Mutations of a minibinder directed at a Nocardia DUF397 protein

The target is a DUF397 domain-containing protein from Nocardia. The site considered here combines helical surface with neighbouring strand and loop residues, and the binder is a helical miniprotein of 70 residues.

Target sequence: MTPTIRPRWTISSHSGGNGGECVEVDLVSDPVRIRDTKFQRNPRNKGKAQPQIAVPANLWPEVCNLAVSMVSRQVSDALSVTIHPDGSATFSGRQATLFYTPAEMDAFAKGVVDGEFDLS

Starting binder sequence: ESLEAFARRVLSEEKSPENRRLLAEGIDLLFRMLRGEISEREYHRQVLEKPYEVRKRLAPVEQYAKANNQ

Predicted structure:
């Protein structure tokens, strides 16, 4: 029995629409990587490298818990999570800053609670 | 100030009757979790079903409980 090749990027099953606005996470690589599906939907970004944030695997559970509990924190010297009053969030890394709408964060948090973003 | 008094104060500050009802439900879930009647995962699963405006009000009560539990 050969395991099916998993897609590198995971999105929450709770995302609305066709995955065009969601937190997209690479759980296969170490470090874990986060990117924003909205970036490539903007035609002004055509041809630009998609920004990513690297999250060391040992810090990934903390990042997930911050999203679920709606808590802002400087997770390390290179990584912070800011939850805004409207439920949107900013993830800041060394080389990228990503913004997620309240709906994207809601879907991500629900996915976390369902175990969809657990590391294997 | 006790967790119960803080929770009651947060609840009284919610102006919308529907949101106040939903917030009361969320506070009840929190206390059930603290009593061991439901798990932390189950608590979050149910709370995440509520509107964001309710969850926003509930988050400080949750953090207060963590800081003063215990």
């Amino acid at each position: 029995m050969t395991p099916t090749i998993r897609p590198r990027w995971t999105i929450s099953s709770h995302s609305g629409g066709n995955g065009g606005e969601c937190v997209e996470v690479d759980l296969v690589s170490d470090p874990v990587r986060i990117r924003d599906t909205k970036f490539q939907r903007n035609p002004r970004n055509k041809g630009k490298a998609q920004p990513q944030i690297a999250v060391p695997a040992n810090l990934w559970p903390e990042v997930c818990n911050l999203a679920v509990s709606m808590v802002s924190r400087q997770v390390s010297d290179a990584l912070s999570v800011t939850i805004h009053p409207d439920g949107s969030a900013t993830f800041s890394g060394r080389q990228a800053t990503l913004f997620y709408t309240p709906a994207e964060m809601d879907a991500f948090a629900k996915g976390v609670v369902d175990g969809e973003f657990d590391l294997s | 100030e006790s967790l119960e008094a803080f929770a009651r104060r947060v609840l009284s500050e919610e102006k919308s009757p529907e949101n106040r009802r939903l917030l009361a439900e969320g506070i009840d879930l929190l206390f059930r979790m603290l009593r061991g009647e439901i798990s932390e995962r189950e608590y979050h699963r149910q709370v995440l079903e509520k509107p964001y405006e309710v969850r926003k009000r509930l988050a400080p009560v949750e953090q207060y409980a963590k800081a003063n539990n215990q």

All structures and binding effects are model predictions, and experiments might show otherwise. Each candidate is made from the best design so far, called the incumbent, and compared with it. Mutations are always in the binder.

1. The first candidate has tryptophan in place of Arg55, in helix 4. The starting design has no reliable placement on the target, so the arginine has no assignable partners. With tryptophan applied, predicted binding is reduced. The large aromatic ring leaves the placement unresolved, and the starting design is kept.

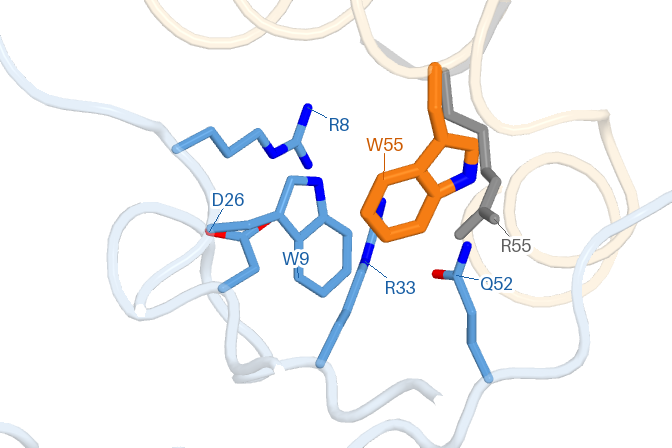
Tryptophan (orange) in place of Arg55 (gray) is shown with target Arg8, Trp9, Asp26, Arg33 and Gln52 (blue), the old binder overlaid on the new pose. Dashes in these pictures mark polar contacts in a single prediction; some don't hold up in repeat predictions, and the text doesn't count them.

2. Tyrosine is tried in place of the same Arg55. Per the model, it probably lowers affinity for the target. The pose is again uncertain, so no contact explains why both aromatic residues fare worse than arginine.

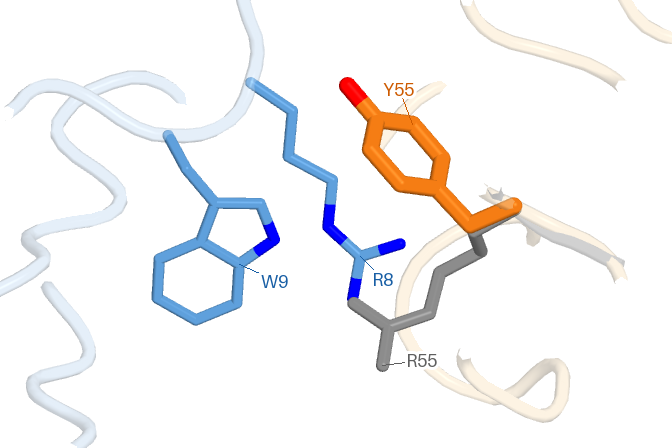
Tyrosine in place of Arg55 is shown with target Arg8 and Trp9, the old binder overlaid on the new pose.

3. Asparagine stands in place of Arg45, a helix 3 residue whose partners are likewise unknown. This candidate is predicted to underperform the incumbent in binding. The shorter, neutral side chain yields no dependable pose to interpret and is dropped.

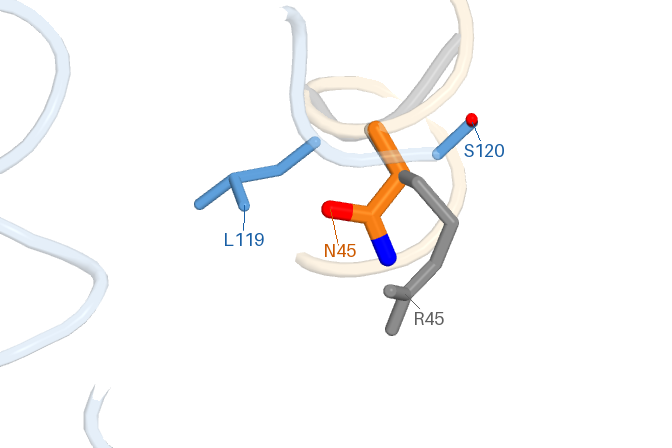
Asparagine in place of Arg45 is shown with target Leu119 and Ser120, the old binder overlaid on the new pose.

4. Leucine is put in place of Arg41, also in helix 3 and without assignable contacts. After this mutation, the binder is expected to lose affinity. Exchanging charge for a hydrophobic group does not settle the pose, and the starting design remains the incumbent.

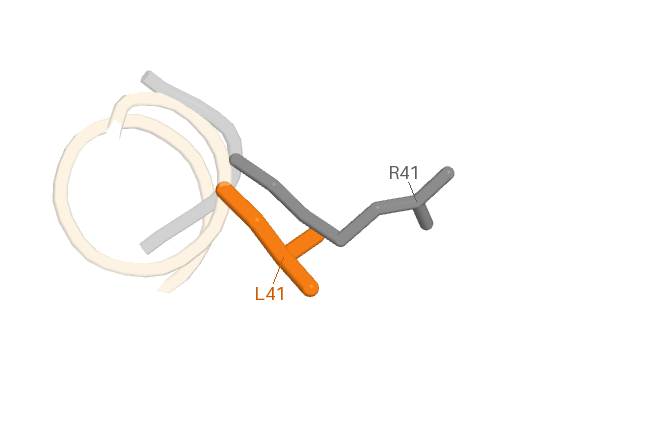
Leucine in place of Arg41 is shown with the old binder overlaid on the new pose and no target residue near enough to draw.

5. Helix 4 receives arginine in place of Lys56 and threonine in place of Ala59, neither original residue having known partners. With both applied, predicted binding is greatly enhanced, and the pair is carried forward. A defined pose emerges, in which Thr59 hydrogen-bonds to the backbone of target Ser69 and Arg56 grazes target Met70 and Pro85. The threonine hydroxyl plausibly helps fix the helix in position, but the gain cannot be assigned to either mutation alone.

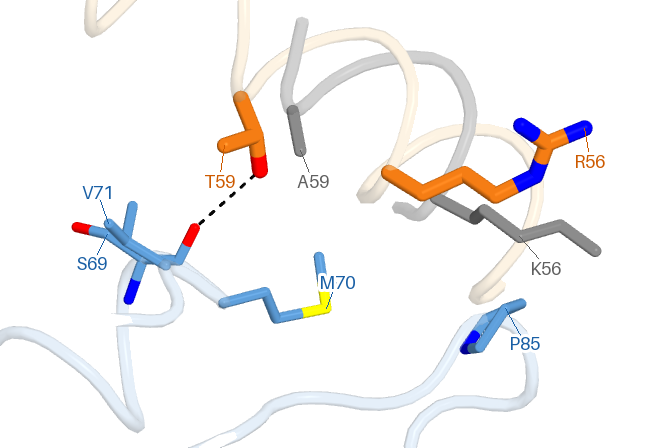
Threonine in place of Ala59 and arginine in place of Lys56 are shown with target Ser69, Met70, Val71 and Pro85.

6. Phenylalanine goes in place of Leu30, a helix 2 residue with no persistent target contact. Per the model, it probably boosts affinity, and this candidate becomes the incumbent. Phe30 makes no lasting contact either. The larger ring may improve the binder's own packing, although the interface offers no explanation.

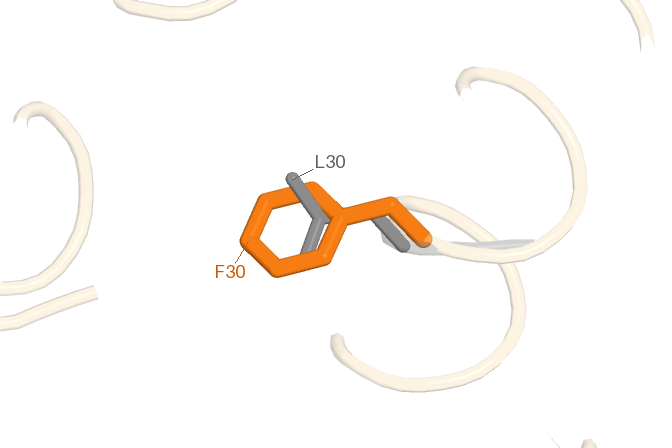
Phenylalanine in place of Leu30 is shown with no target residue near enough to draw.

7. Asparagine is tried in place of Arg41, which now hydrogen-bonds to the backbone of target Val113. This candidate is predicted to bind far less well than the incumbent, and its placement becomes uncertain. Asparagine can donate hydrogen bonds but is probably too short to make this one. Leucine could not make it either, though it was tested before a pose existed.

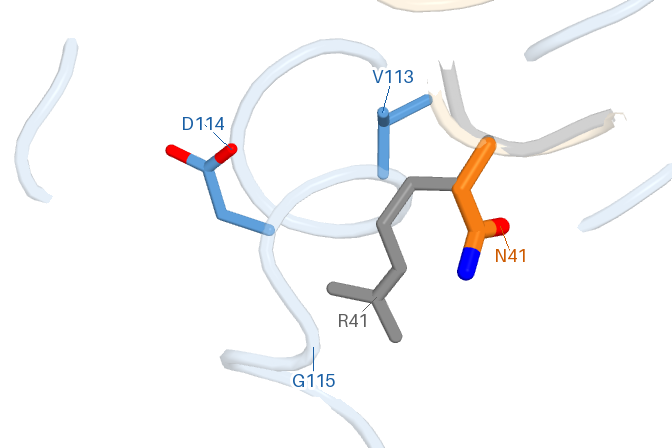
Asparagine in place of Arg41 is overlaid on the earlier pose, with target Val113, Asp114 and Gly115.

8. Phenylalanine stands in place of Gln63, which rests against target Val71 from helix 4. After this mutation, the binder shows a large computed loss in affinity and has no reliable pose. Although valine is a hydrophobic partner, a rigid ring may not fit where the flexible glutamine does.

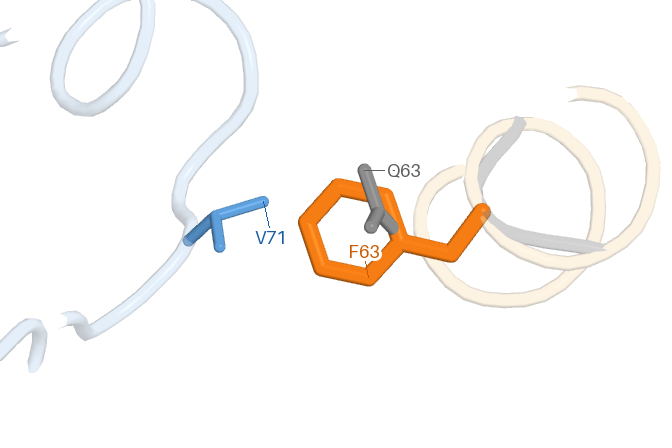
Phenylalanine in place of Gln63 is overlaid on the earlier pose, with target Val71.

9. Methionine is put in place of Lys50, which lies in the loop between helices 3 and 4 and has no sustained target contact. With methionine applied, modelled binding is greatly enhanced, and the mutation is retained. Met50 does not engage the target steadily either. However, binder Arg55 gives up its salt bridge with target Asp106, hydrogen-bonds to the backbone of target Val68 and lies against target Met70. The benefit thus appears indirect, perhaps arising from a change in how the loop seats helix 4.

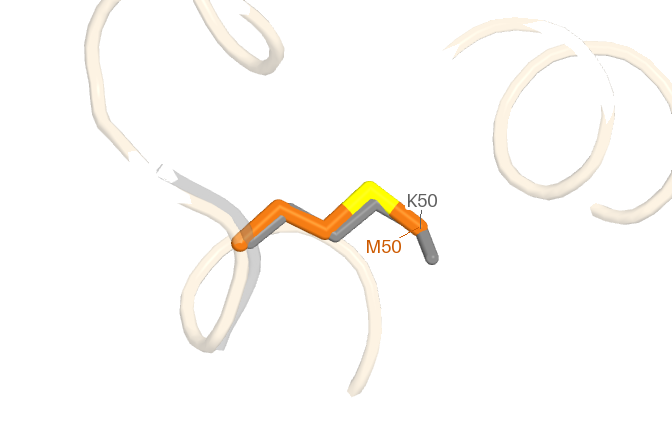
Methionine in place of Lys50 is shown with no target residue near enough to draw.

10. Tyrosine goes in place of Leu48, which sits in helix 3 against target Ala109, Lys110 and Val113. Per the model, it probably lowers affinity sharply. The binder can no longer be placed with confidence, suggesting that this largely aliphatic patch of target helix accommodates leucine but not a longer ring with a polar tip.

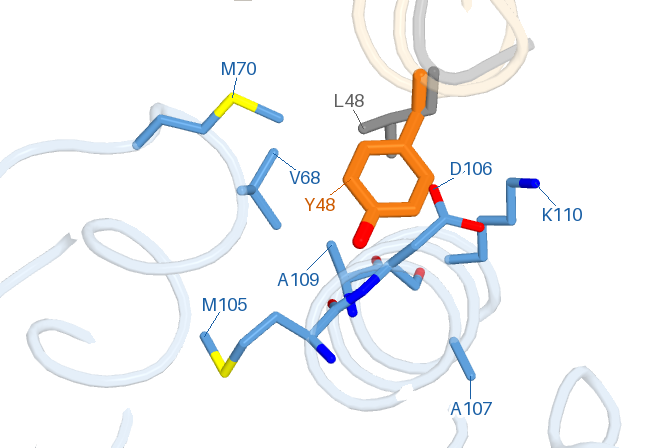
Tyrosine in place of Leu48 is overlaid on the earlier pose, with target residues including Val68, Met70, Asp106, Ala109 and Lys110.

11. Helix 4 receives lysine in place of Arg56, which brushes target Met70 and Pro85, and glutamine in place of Glu62, which brushes target Ser69. This candidate is predicted to fall far short of the incumbent in binding. Both light contacts persist, but binder Arg55 returns from the backbone of target Val68 to target Asp106, and binder Arg45 replaces binder His44 against target Val113. These conservative mutations seem to shift the wider interface, though their shares cannot be separated.

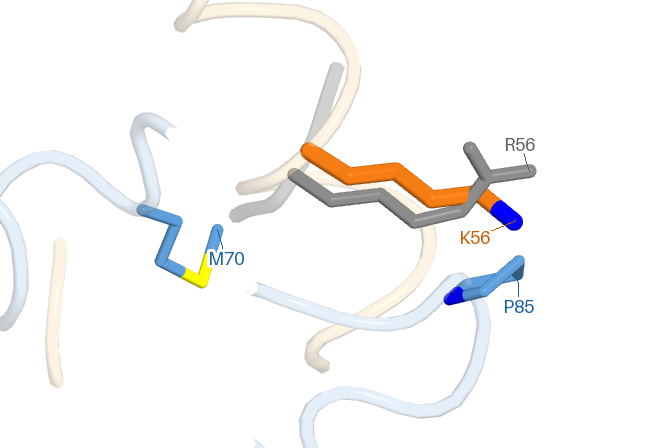
Lysine in place of Arg56 is shown with target Met70 and Pro85.

12. Histidine is tried in place of Gln63, the neighbour of target Val71. After this mutation, a large loss in affinity is expected. His63 still lies against the valine, so the contacts do not explain the loss. Together with the phenylalanine result, it suggests that rings suit this position poorly.

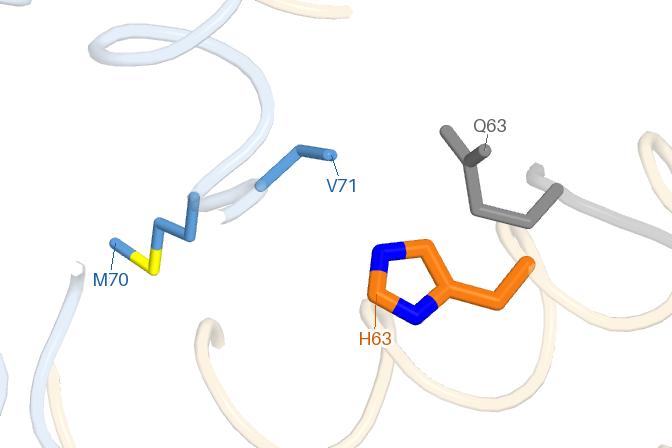
Histidine in place of Gln63 is shown with target Met70 and Val71.

13. Lysine stands in place of Tyr52, a helix 4 residue that contacts target Met70, Asp86 and Gly87 and hydrogen-bonds to the backbone of target Pro85. With lysine applied, predicted binding is greatly reduced, and no dependable pose remains. Lysine might have paired with the aspartate, but it presumably cannot replace a broad ring and a well-placed hydroxyl.

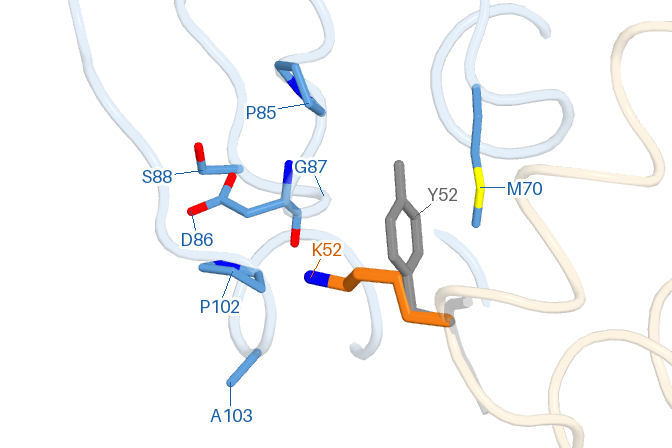
Lysine in place of Tyr52 is overlaid on the earlier pose, with target residues including Met70, Pro85, Asp86 and Gly87.

14. Isoleucine is put in place of Arg45, which only skims target Val113. Per the model, it probably lowers affinity by a wide margin. Ile45 nevertheless packs against that valine, and binder Arg41 gains a salt bridge with target Asp114. These added contacts do not account for the result, and they show that a new contact need not mean a better design.

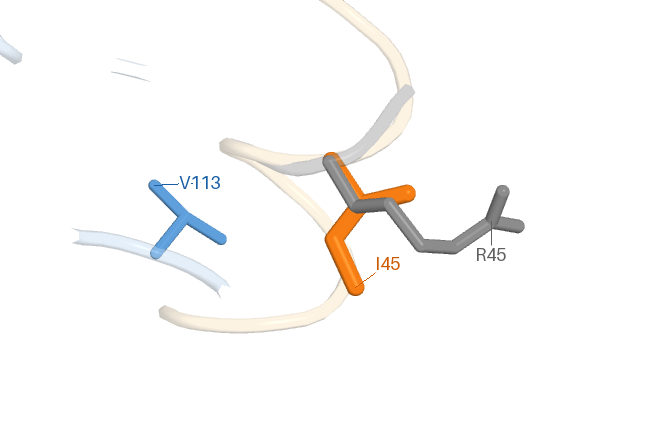
Isoleucine in place of Arg45 is shown with target Val113.

15. Isoleucine goes in place of Thr59, which hydrogen-bonds to the backbone of target Ser69. This candidate is computed to bind much more weakly than the incumbent. Ile59 rests on target Met70 instead, and binder His44 loses its packing with target Val113. Both threonine and isoleucine are beta-branched, so the missing hydroxyl or the added bulk is the likely cause.

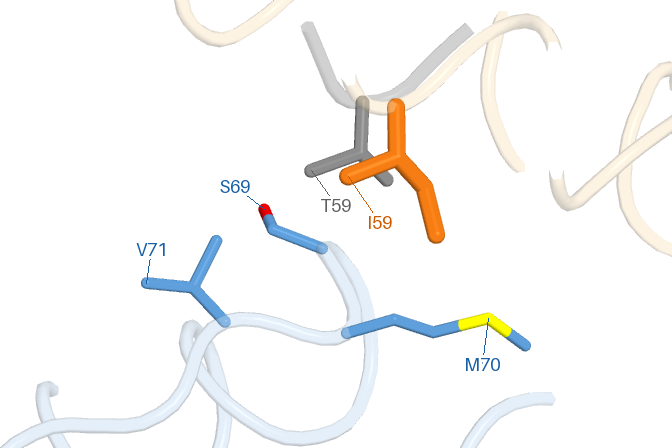
Isoleucine in place of Thr59 is shown with target Ser69, Met70 and Val71.

16. Alanine is tried in place of Glu62, which makes only glancing contact with target Ser69. After this mutation, the binder shows a large predicted loss in affinity. Ala62 has no stable target contact, and binder Gln63 leaves target Val71. As in candidate 11, binder Arg55 trades target Val68 for Asp106, and binder Arg45 takes over from His44 at target Val113. Both candidates remove Glu62, suggesting that its charge helps maintain the incumbent's arrangement.

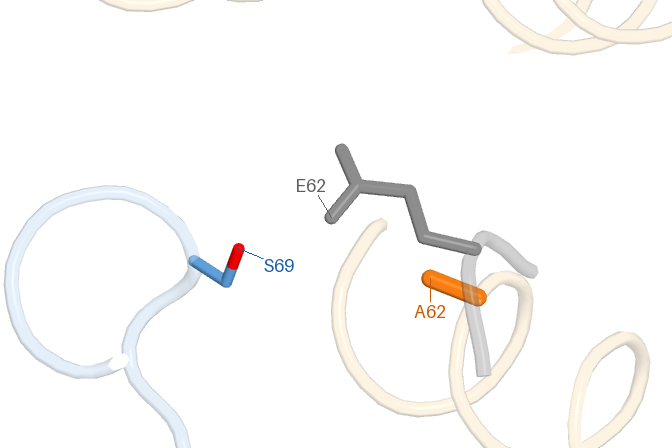
Alanine in place of Glu62 is shown with target Ser69.

The best design is candidate 9, which carries Phe30, Met50, Arg56 and Thr59. It is predicted to bind far better than the starting design, through a confidently modelled interface.

Final binder sequence: ESLEAFARRVLSEEKSPENRRLLAEGIDLFFRMLRGEISEREYHRQVLEMPYEVRRRLTPVEQYAKANNQ

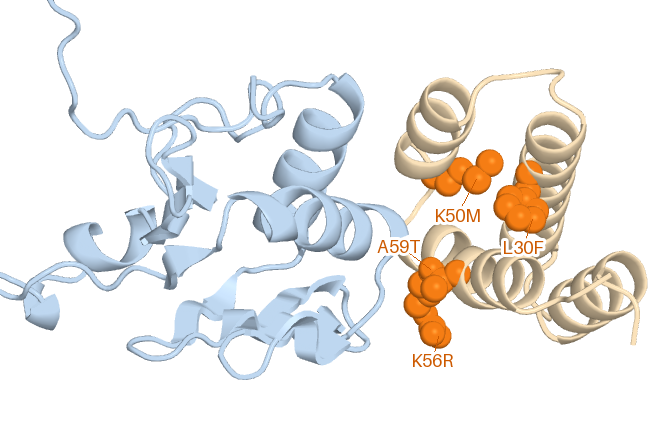
The final complex is shown with the target in pale blue, the binder in pale orange and the side chains that differ from the start as orange spheres.

The predictions favor a binder whose helices 3 and 4 combine nonpolar packing with hydrogen bonds to the target backbone. On helix 3, this means a long donor, Arg41, reaching the backbone of target Val113, His44 against target Val68 and Val113, and an aliphatic Leu48 against target Ala109, Lys110 and Val113. On helix 4, Tyr52 supplies a ring for target Met70, Asp86 and Gly87 and a hydrogen bond to target Pro85. The binder's long Arg55 and small, polar Thr59 bond to the backbone of target Val68 and Ser69, respectively, and its flexible Gln63 lies against target Val71.

Outside these main contacts, the predictions favor hydrophobic Phe30 and Met50 in the binder and the retention of its Arg45, Arg56 and Glu62. They disfavor shortening binder Arg41 or Arg45, placing aromatic rings at binder positions 48, 55 or 63, and exchanging binder Tyr52 for lysine or Thr59 for isoleucine, although position 55 was varied only before a pose emerged.